The target is thioredoxin from Polyporaceae: MVVKAISGIEEYHSIINSDKVVLVEFWAQWCGPCRVMSPVFENMSNGTNGIQFFKVNIDDEDAISGEIGVRSIPMFVAFQHGRKIDQFIGASPPGLETLIHKVKASA

The starting binder is a nanobody (VHH): DVQLVESGGGLVQPGGSLRLSCAASESIEGMAFVAWYRQGPGEQRELVAVIFRDGETYYADSVKGRFTISRDNAKNMVYLLMSNLRPEDTAVYYCNRNRRGPWGQGTQVTVSS

Predicted structure:
């Protein structure tokens, strides 16, 4: 499954209000660790059912970034029914795997 | 619209220092980050430095160790302290909370021998 970029605050709200678990990577081009983790995130999206995968470029989407309170990137946030249910910050494939496992188990 | 106004540019010799200021019309505590970008003669605008709300920073490789970005939430200010300036740092410097704009007028930094 291709990781889709979210554009604009209205689309963001529509996506995170899903009944399914939505996992969003917050990233930027100038972020070295993000360049490592974005391919990992996309690869995991292809191997994971029941979770929808998206990304937000914080350098393009200041309203989204401000609302969720991004403080460091890469940041991975799980949403369901418009609520943040869990997150992981950092460039660790095992850390991201743990997040995905946790939110998939509670879906 | 949020306005970010740049100041503090000038003419400086190589090896010199300048401090740029970015004054925001709204509280910077609501912004995920503020960044400095620059555009040299005939070049595309490029990222220089970023400071996040929690103080985490990122720098372009070309300025690491020479430039320091900082923030003062009480004054709604973000600063770029530029040290050991080189002619290639000559550019119009802009601050913004995203790369899409709108952009201020910027502040010119000219480093000439």
């Amino acid at each position: 499954m291709v990781v889709k970029a979210i554009s604009g605050i209205e689309e963001y709200h529509s996506i995170i209000n899903s009944d399914k678990v939505v996992l969003v990577e917050f990233w930027a081009q100038w972020c070295g660790p993000c360049r490592v983790m974005s391919p990992v995130f996309e690869n995991m999206s292809n191997g994971t059912n029941g979770i929808q995968f998206f990304k937000v470029n914080i350098d393009d989407e200041d309203a989204i970034s401000g609302e969720i309170g991004v403080r460091s990137i890469p940041m991975f946030v799980a949403f369901q029914h418009g609520r943040k249910i869990d997150q992981f910050i950092g460039a660790s494939p095992p850390g991201l795997e743990t997040l995905i496992h946790k939110v998939k188990a509670s879906a | 619209d949020v306005q970010l106004v740049e100041s503090g540019g000038g003419l400086v010799q190589p090896g010199g220092s300048l401090r740029l200021s970015c004054a925001a019309s709204e509280s910077i505590e609501g912004m995920a980050f503020v960044a400095w970008y620059r555009q040299g003669p005939g070049e595309q605008r490029e990222l220089v430095a970023v400071i996040f709300r929690d103080g985490e920073t990122y720098y372009a490789d070309s300025v690491k160790g020479r430039f320091t970005i900082s923030r003062d939430n009480a004054k709604n200010m973000v600063y770029l302290l530029m040290s050991n300036l080189r002619p290639e740092d000559t550019a119009v410097y802009y601050c913004n909370r995203n790369r899409r704009g709108p952009w201020g007028q910027g502040t010119q930094v000219t480093v000439s021998s």

The site on the target takes in Q29 to P33, the acidic stretch from N57 to D62, the helical S65 and G66, and the loop from G69 to I73. At the start, the binder's CDR2 lies against target W30 and R71 to I73, while its CDR3 arginines face the acids. Numbering runs sequentially along each chain, with no antibody scheme.

All structures and binding outcomes here are computed predictions, not assay measurements. Each mutant is compared with the reference, the best design up to that point.

## Position 54

What does D54->G do in the binder's CDR2?

It is predicted to strengthen binding greatly, and this mutant becomes the reference. D54 rests against target R71, whereas glycine makes no lasting contact, and neighboring binder R53 gains a hydrogen bond to the backbone of target G66. The contacts alone hardly explain so large a gain. Glycine may let the loop bend in a way that aspartate resists.

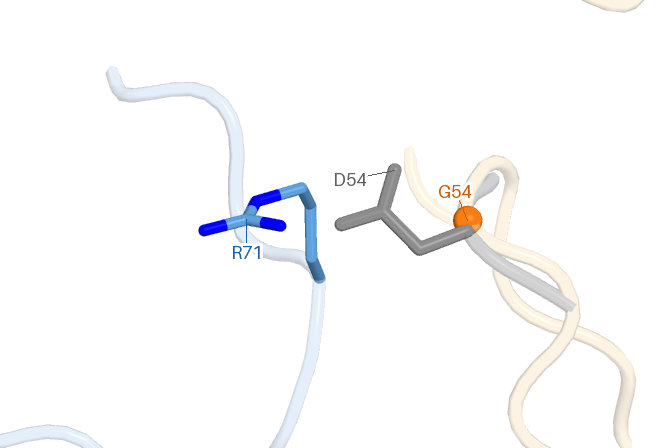
D54->G beside target R71, with the old side chain in gray, the new in orange and target residues in blue. The close-ups each come from a single predicted structure, whose polar contacts are dashed; some don't hold up in repeat predictions, and the text doesn't count them.

## Positions 32 and 52

How does the binder fare with A32->S in CDR1 and F52->M in CDR2?

The mutant is superior by the score, and both mutations join the reference. A32 only leans on target S65, but serine hydrogen-bonds to that residue and to the backbones of S65 and V70, and also touches V70. Flexible M52 keeps phenylalanine's contacts with target W30, I58 and I73, trading V70 and R71 for S72.

Nearby, binder G54 forms a backbone hydrogen bond with target R71, and R53 leaves G66 to lie against R71. Binder R97 and N98 lose some contact with target D62. The new hydrogen bonds plausibly help, but neither mutation can be credited alone.

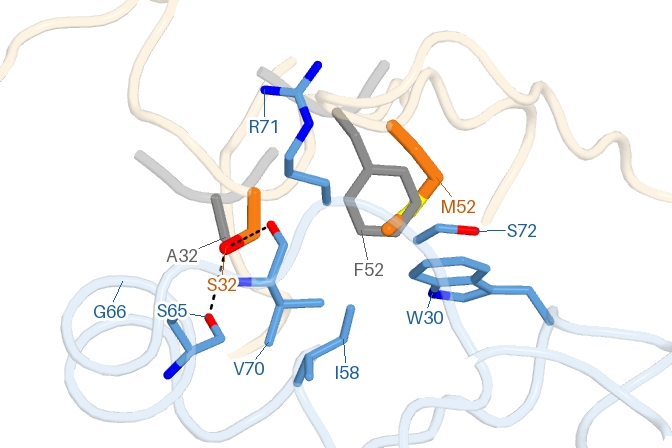
A32->S and F52->M among target W30, I58, S65, V70, R71 and S72.

## Positions 54 and 100

What happens when G54->L is paired with R100->G in CDR3?

The pair is predicted to weaken binding severely and is dropped. L54 touches target R71 but lacks glycine's backbone hydrogen bond. G100 gives up arginine's salt bridge and hydrogen bond with target D60, and binder S32 loses its bonds to S65. Although binder N98 regains a bond to D62, both ends of the site are disturbed, and either mutation could be responsible.

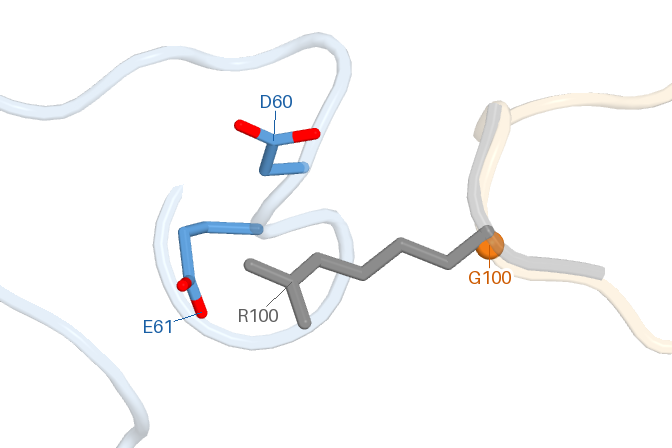
R100->G near target D60 and E61.

## An acid at 53

Binder R53 sits close to the like charge of target R71, so what does R53->D do?

The score is essentially unchanged, and the reference stays. Aspartate turns the apparent repulsion into a salt bridge and adds a hydrogen bond to R71 through its backbone, while binder N98 bonds to target D62. Water may screen these charges enough that the pairing adds little.

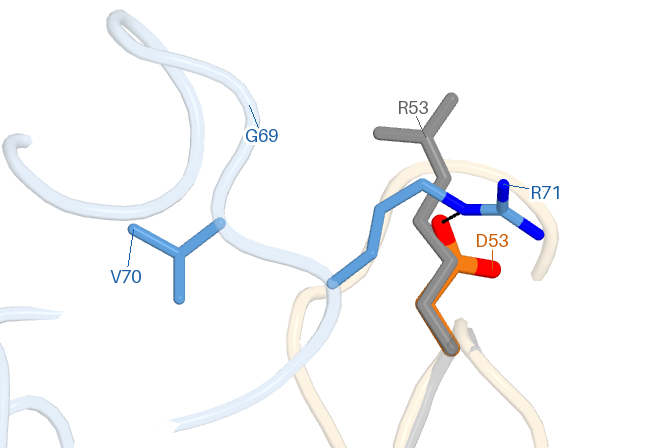
R53->D beside target G69, V70 and R71.

## Position 58

Does Y58->F in CDR2 make a difference?

Predicted binding stays about level, so tyrosine is kept. Phenylalanine lies against target W30 and C31 just as tyrosine does, which suggests that the ring matters more than the hydroxyl. Binder R100 loses its salt bridge with target D60 at no evident cost.

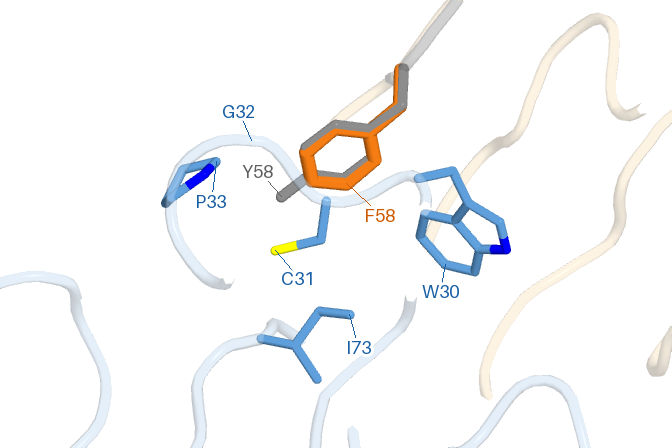
Y58->F with target W30 to P33 and I73.

## Position 99

What follows from R99->D in CDR3?

The mutant is far inferior by the score and is discarded. R99 forms a salt bridge with target D60, and its backbone hydrogen-bonds to D59. Aspartate loses these bonds and puts a negative charge beside both acids. The framework bond from binder Y37 to D59 also disappears, as do the contacts of S32 with V70 and N98 with D62. Repulsion probably unsettles the wider interface.

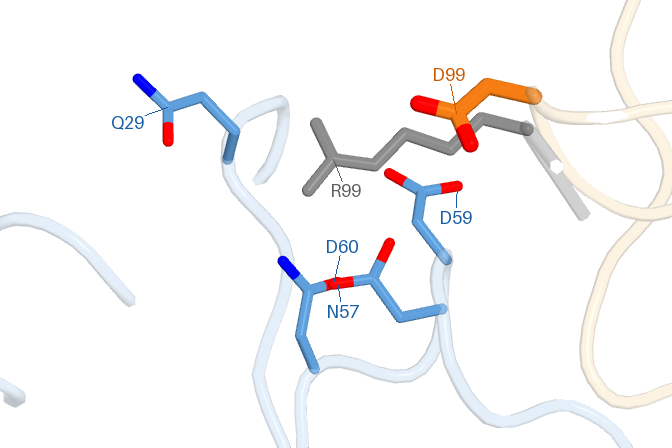
R99->D near target Q29, N57, D59 and D60.

## Position 50

How does the interface respond to V50->W in CDR2?

This is predicted to weaken binding sharply, so valine remains. V50 sits against target W30, as do binder F33, L47, M52 and Y58. With tryptophan the complex cannot be modelled reliably, leaving no new contacts to interpret. A large indole probably takes up space that the target's own tryptophan needs.

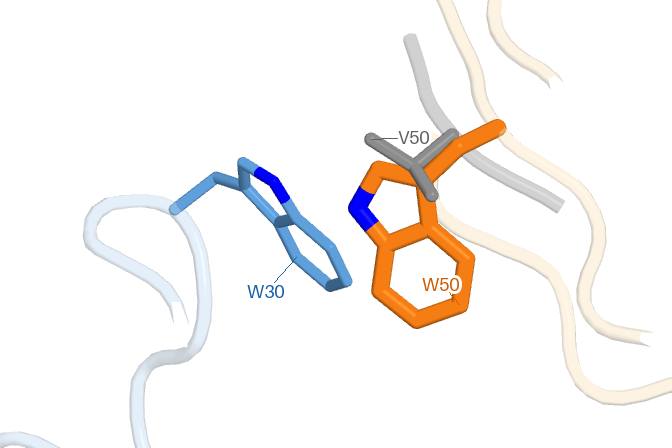
V50->W next to target W30.

## A hydrophobic residue at 53

What about R53->L?

It is on a par with the reference by the score and is not adopted. Leucine keeps the contact with target R71 without the like charge, and binder N98 bonds to target D62. As with aspartate, removing the apparent repulsion brings no clear benefit.

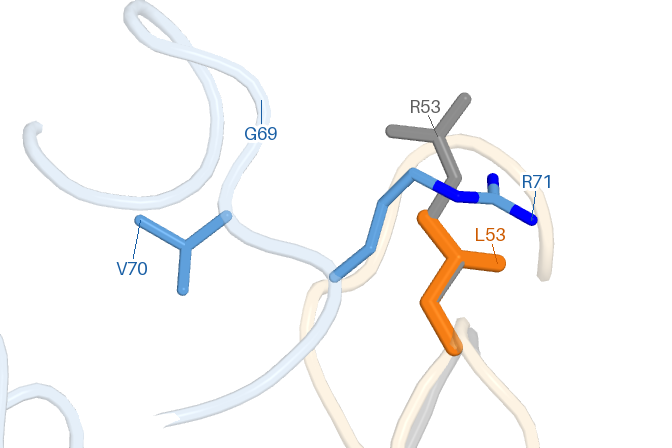
R53->L beside target G69, V70 and R71.

## Positions 56 and 58

What is the effect of E56->D together with Y58->H in CDR2?

The mutant is inferior by the score, and neither mutation is kept. The shorter D56 still hydrogen-bonds to target S72, and binder N98 gains its bond to D62. Histidine, smaller and more polar than tyrosine, touches target W30 but no longer C31. That lost contact is a plausible cause, though the aspartate may contribute.

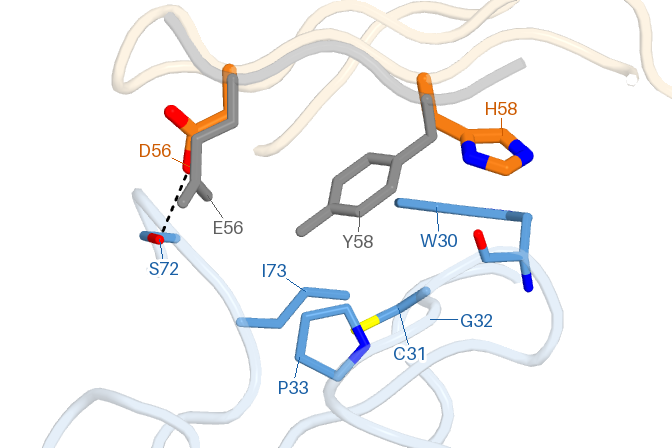
E56->D and Y58->H with target W30, C31, S72 and I73.

## A small polar residue at 53

Does R53->S change anything?

Predicted binding barely moves, and the reference stands. Serine stays against target R71 and adds a hydrogen bond to it through the backbone. Basic, acidic, hydrophobic and small polar residues all perform alike here, so this side chain seems to matter little.

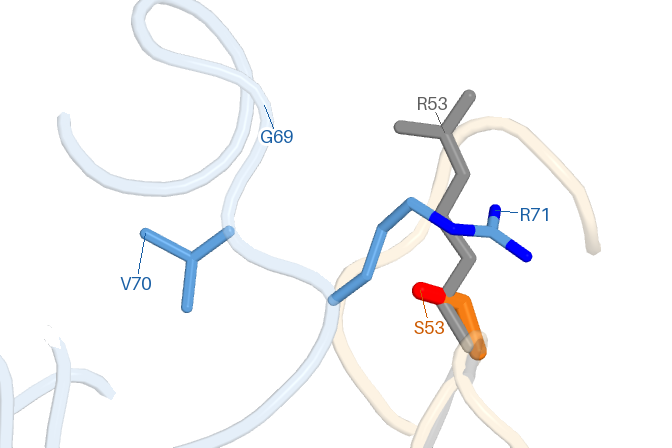
R53->S beside target G69, V70 and R71.

## Positions 53 and 98

What comes of combining R53->L with N98->S in CDR3?

The two leave the score about where it was and are set aside. L53 again rests on target R71. S98 keeps asparagine's contact with target D62 and adds a hydrogen bond to the backbone of D59. Since leucine alone is neutral, the serine appears to be neutral too.

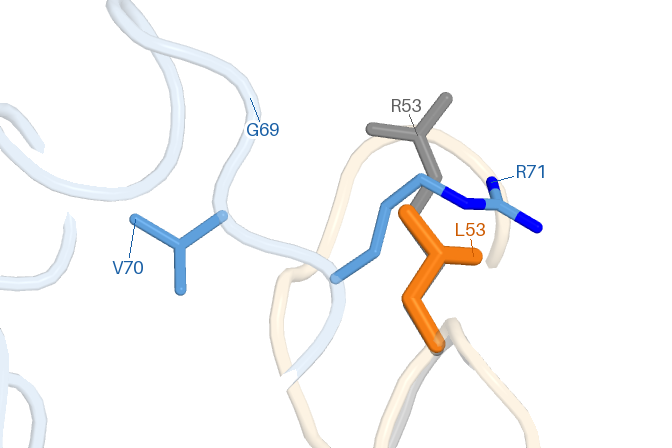
R53->L with target G69, V70 and R71.

## Position 32

How does S32->L fare in CDR1?

The mutant is markedly inferior by the score, so serine stays. Leucine touches target I58, V70 and R71 but cannot make serine's hydrogen bonds to S65 and V70. New contacts from binder R53 to the V70 backbone and from R97 to D62 do not compensate. Alanine also lacks a hydroxyl, so leucine's bulk may be part of the problem.

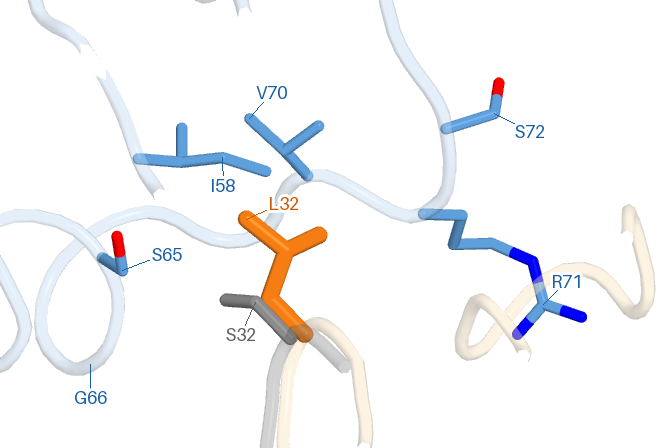
S32->L among target I58, S65, G66 and V70 to S72.

## Positions 56 and 98

What do E56->Q and N98->S do together?

Predicted binding is much the same, and neither is carried forward. Q56 loses glutamate's hydrogen bond to target S72 and only grazes S72 and I73. S98 again touches target D62 and bonds to the backbone of D59. The bond from E56 looks dispensable, at least alongside S98.

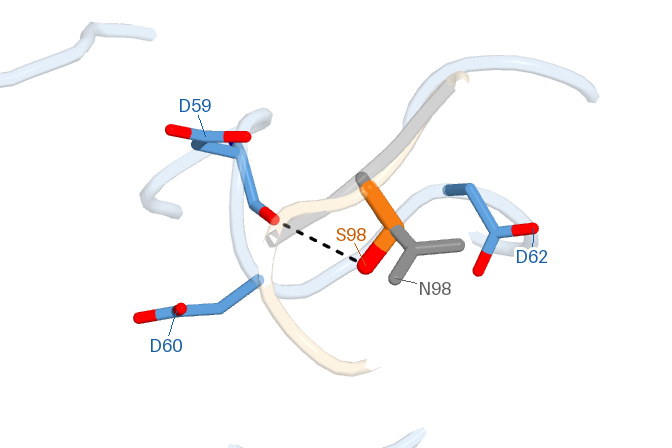
N98->S near target D59, D60 and D62.

## Position 52

What does M52->Y do in CDR2?

It is predicted to weaken binding drastically, and methionine is retained. M52 nestles among target W30, I58, S72 and I73, whereas the tyrosine mutant yields no trustworthy placement on the target. Phenylalanine occupies this position in the starting design, so a ring can fit. The extra hydroxyl may be too long or too polar for this largely hydrophobic spot.

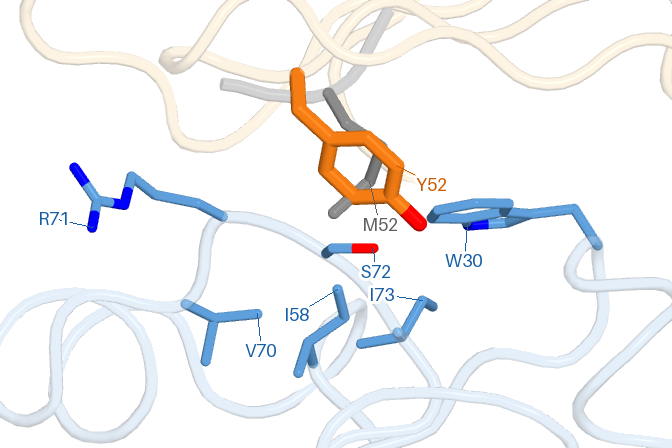
M52->Y with target W30, I58 and V70 to I73.

## Positions 58 and 97

What happens with Y58->H plus R97->Q in CDR3?

This mutant is far inferior by the score and is not kept. H58 again holds on to target W30 while losing C31. Uncharged Q97 still touches target D62 but cannot form arginine's salt bridge, and a new bond from binder N98 to D62 does not make up for the changes. The drop exceeds that of the other histidine mutant, hinting that the salt bridge matters, though R97->Q is never tested alone.

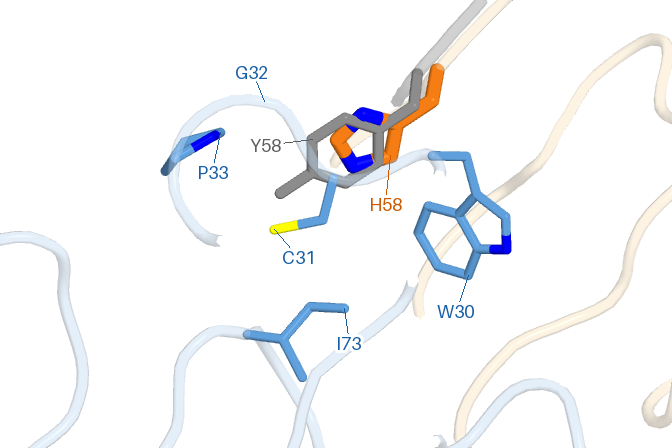
Y58->H with target W30 to P33 and I73.

## Glutamine at 56, phenylalanine at 58

Where does E56->Q with Y58->F leave the binder?

It is level with the reference by the score, so the reference is unchanged. Q56 lies against target S72 and hydrogen-bonds to the I73 backbone instead of to S72. F58 keeps W30 and C31 and also reaches I73, while binder M52 touches R71. The added contacts bring no clear predicted gain.

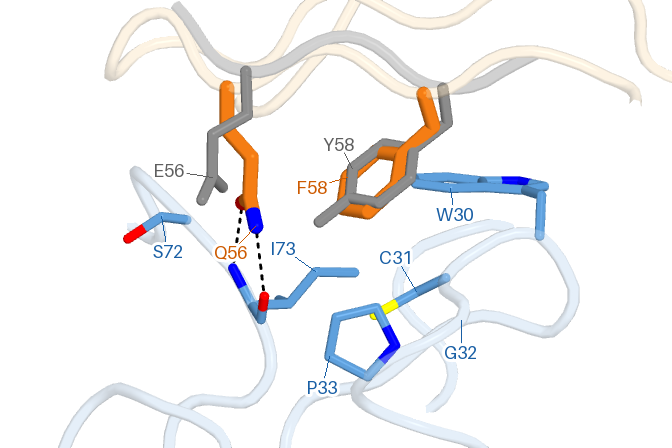
E56->Q and Y58->F with target W30, C31, S72 and I73.

## The resulting design

The best design carries A32->S, F52->M and D54->G. It is far superior to the start by the score, and its interface is predicted with confidence.

Its sequence is: DVQLVESGGGLVQPGGSLRLSCAASESIEGMSFVAWYRQGPGEQRELVAVIMRGGETYYADSVKGRFTISRDNAKNMVYLLMSNLRPEDTAVYYCNRNRRGPWGQGTQVTVSS

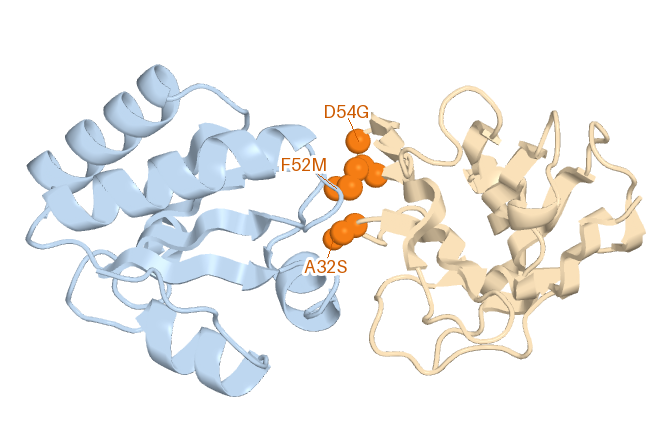
The final complex, with the target in pale blue, the binder in pale orange and side chains that differ from the start as orange spheres.

## What this target wants

The predictions favor a close hydrophobic fit around target W30, supplied by binder F33, L47, V50, M52 and a tyrosine or phenylalanine at 58 that also reaches C31. They disfavor tryptophan at 50 and tyrosine at 52, and both mutants with histidine at 58 fare worse.

Along target S65 to R71, they favor small residues: serine at 32 to hydrogen-bond with S65 and V70, and glycine at 54, whose backbone meets R71. Leucine at 32 is best avoided.

Opposite target D59, D60 and D62, they favor positive charge, with binder Y37 adding a hydrogen bond to D59. An acid at 99 is strongly disfavored, while the support for R97 and R100 comes only from paired mutations. Position 53 accepts varied chemistry, and 56 and 98 tolerate glutamine and serine respectively, but none of these changes is predicted to strengthen binding.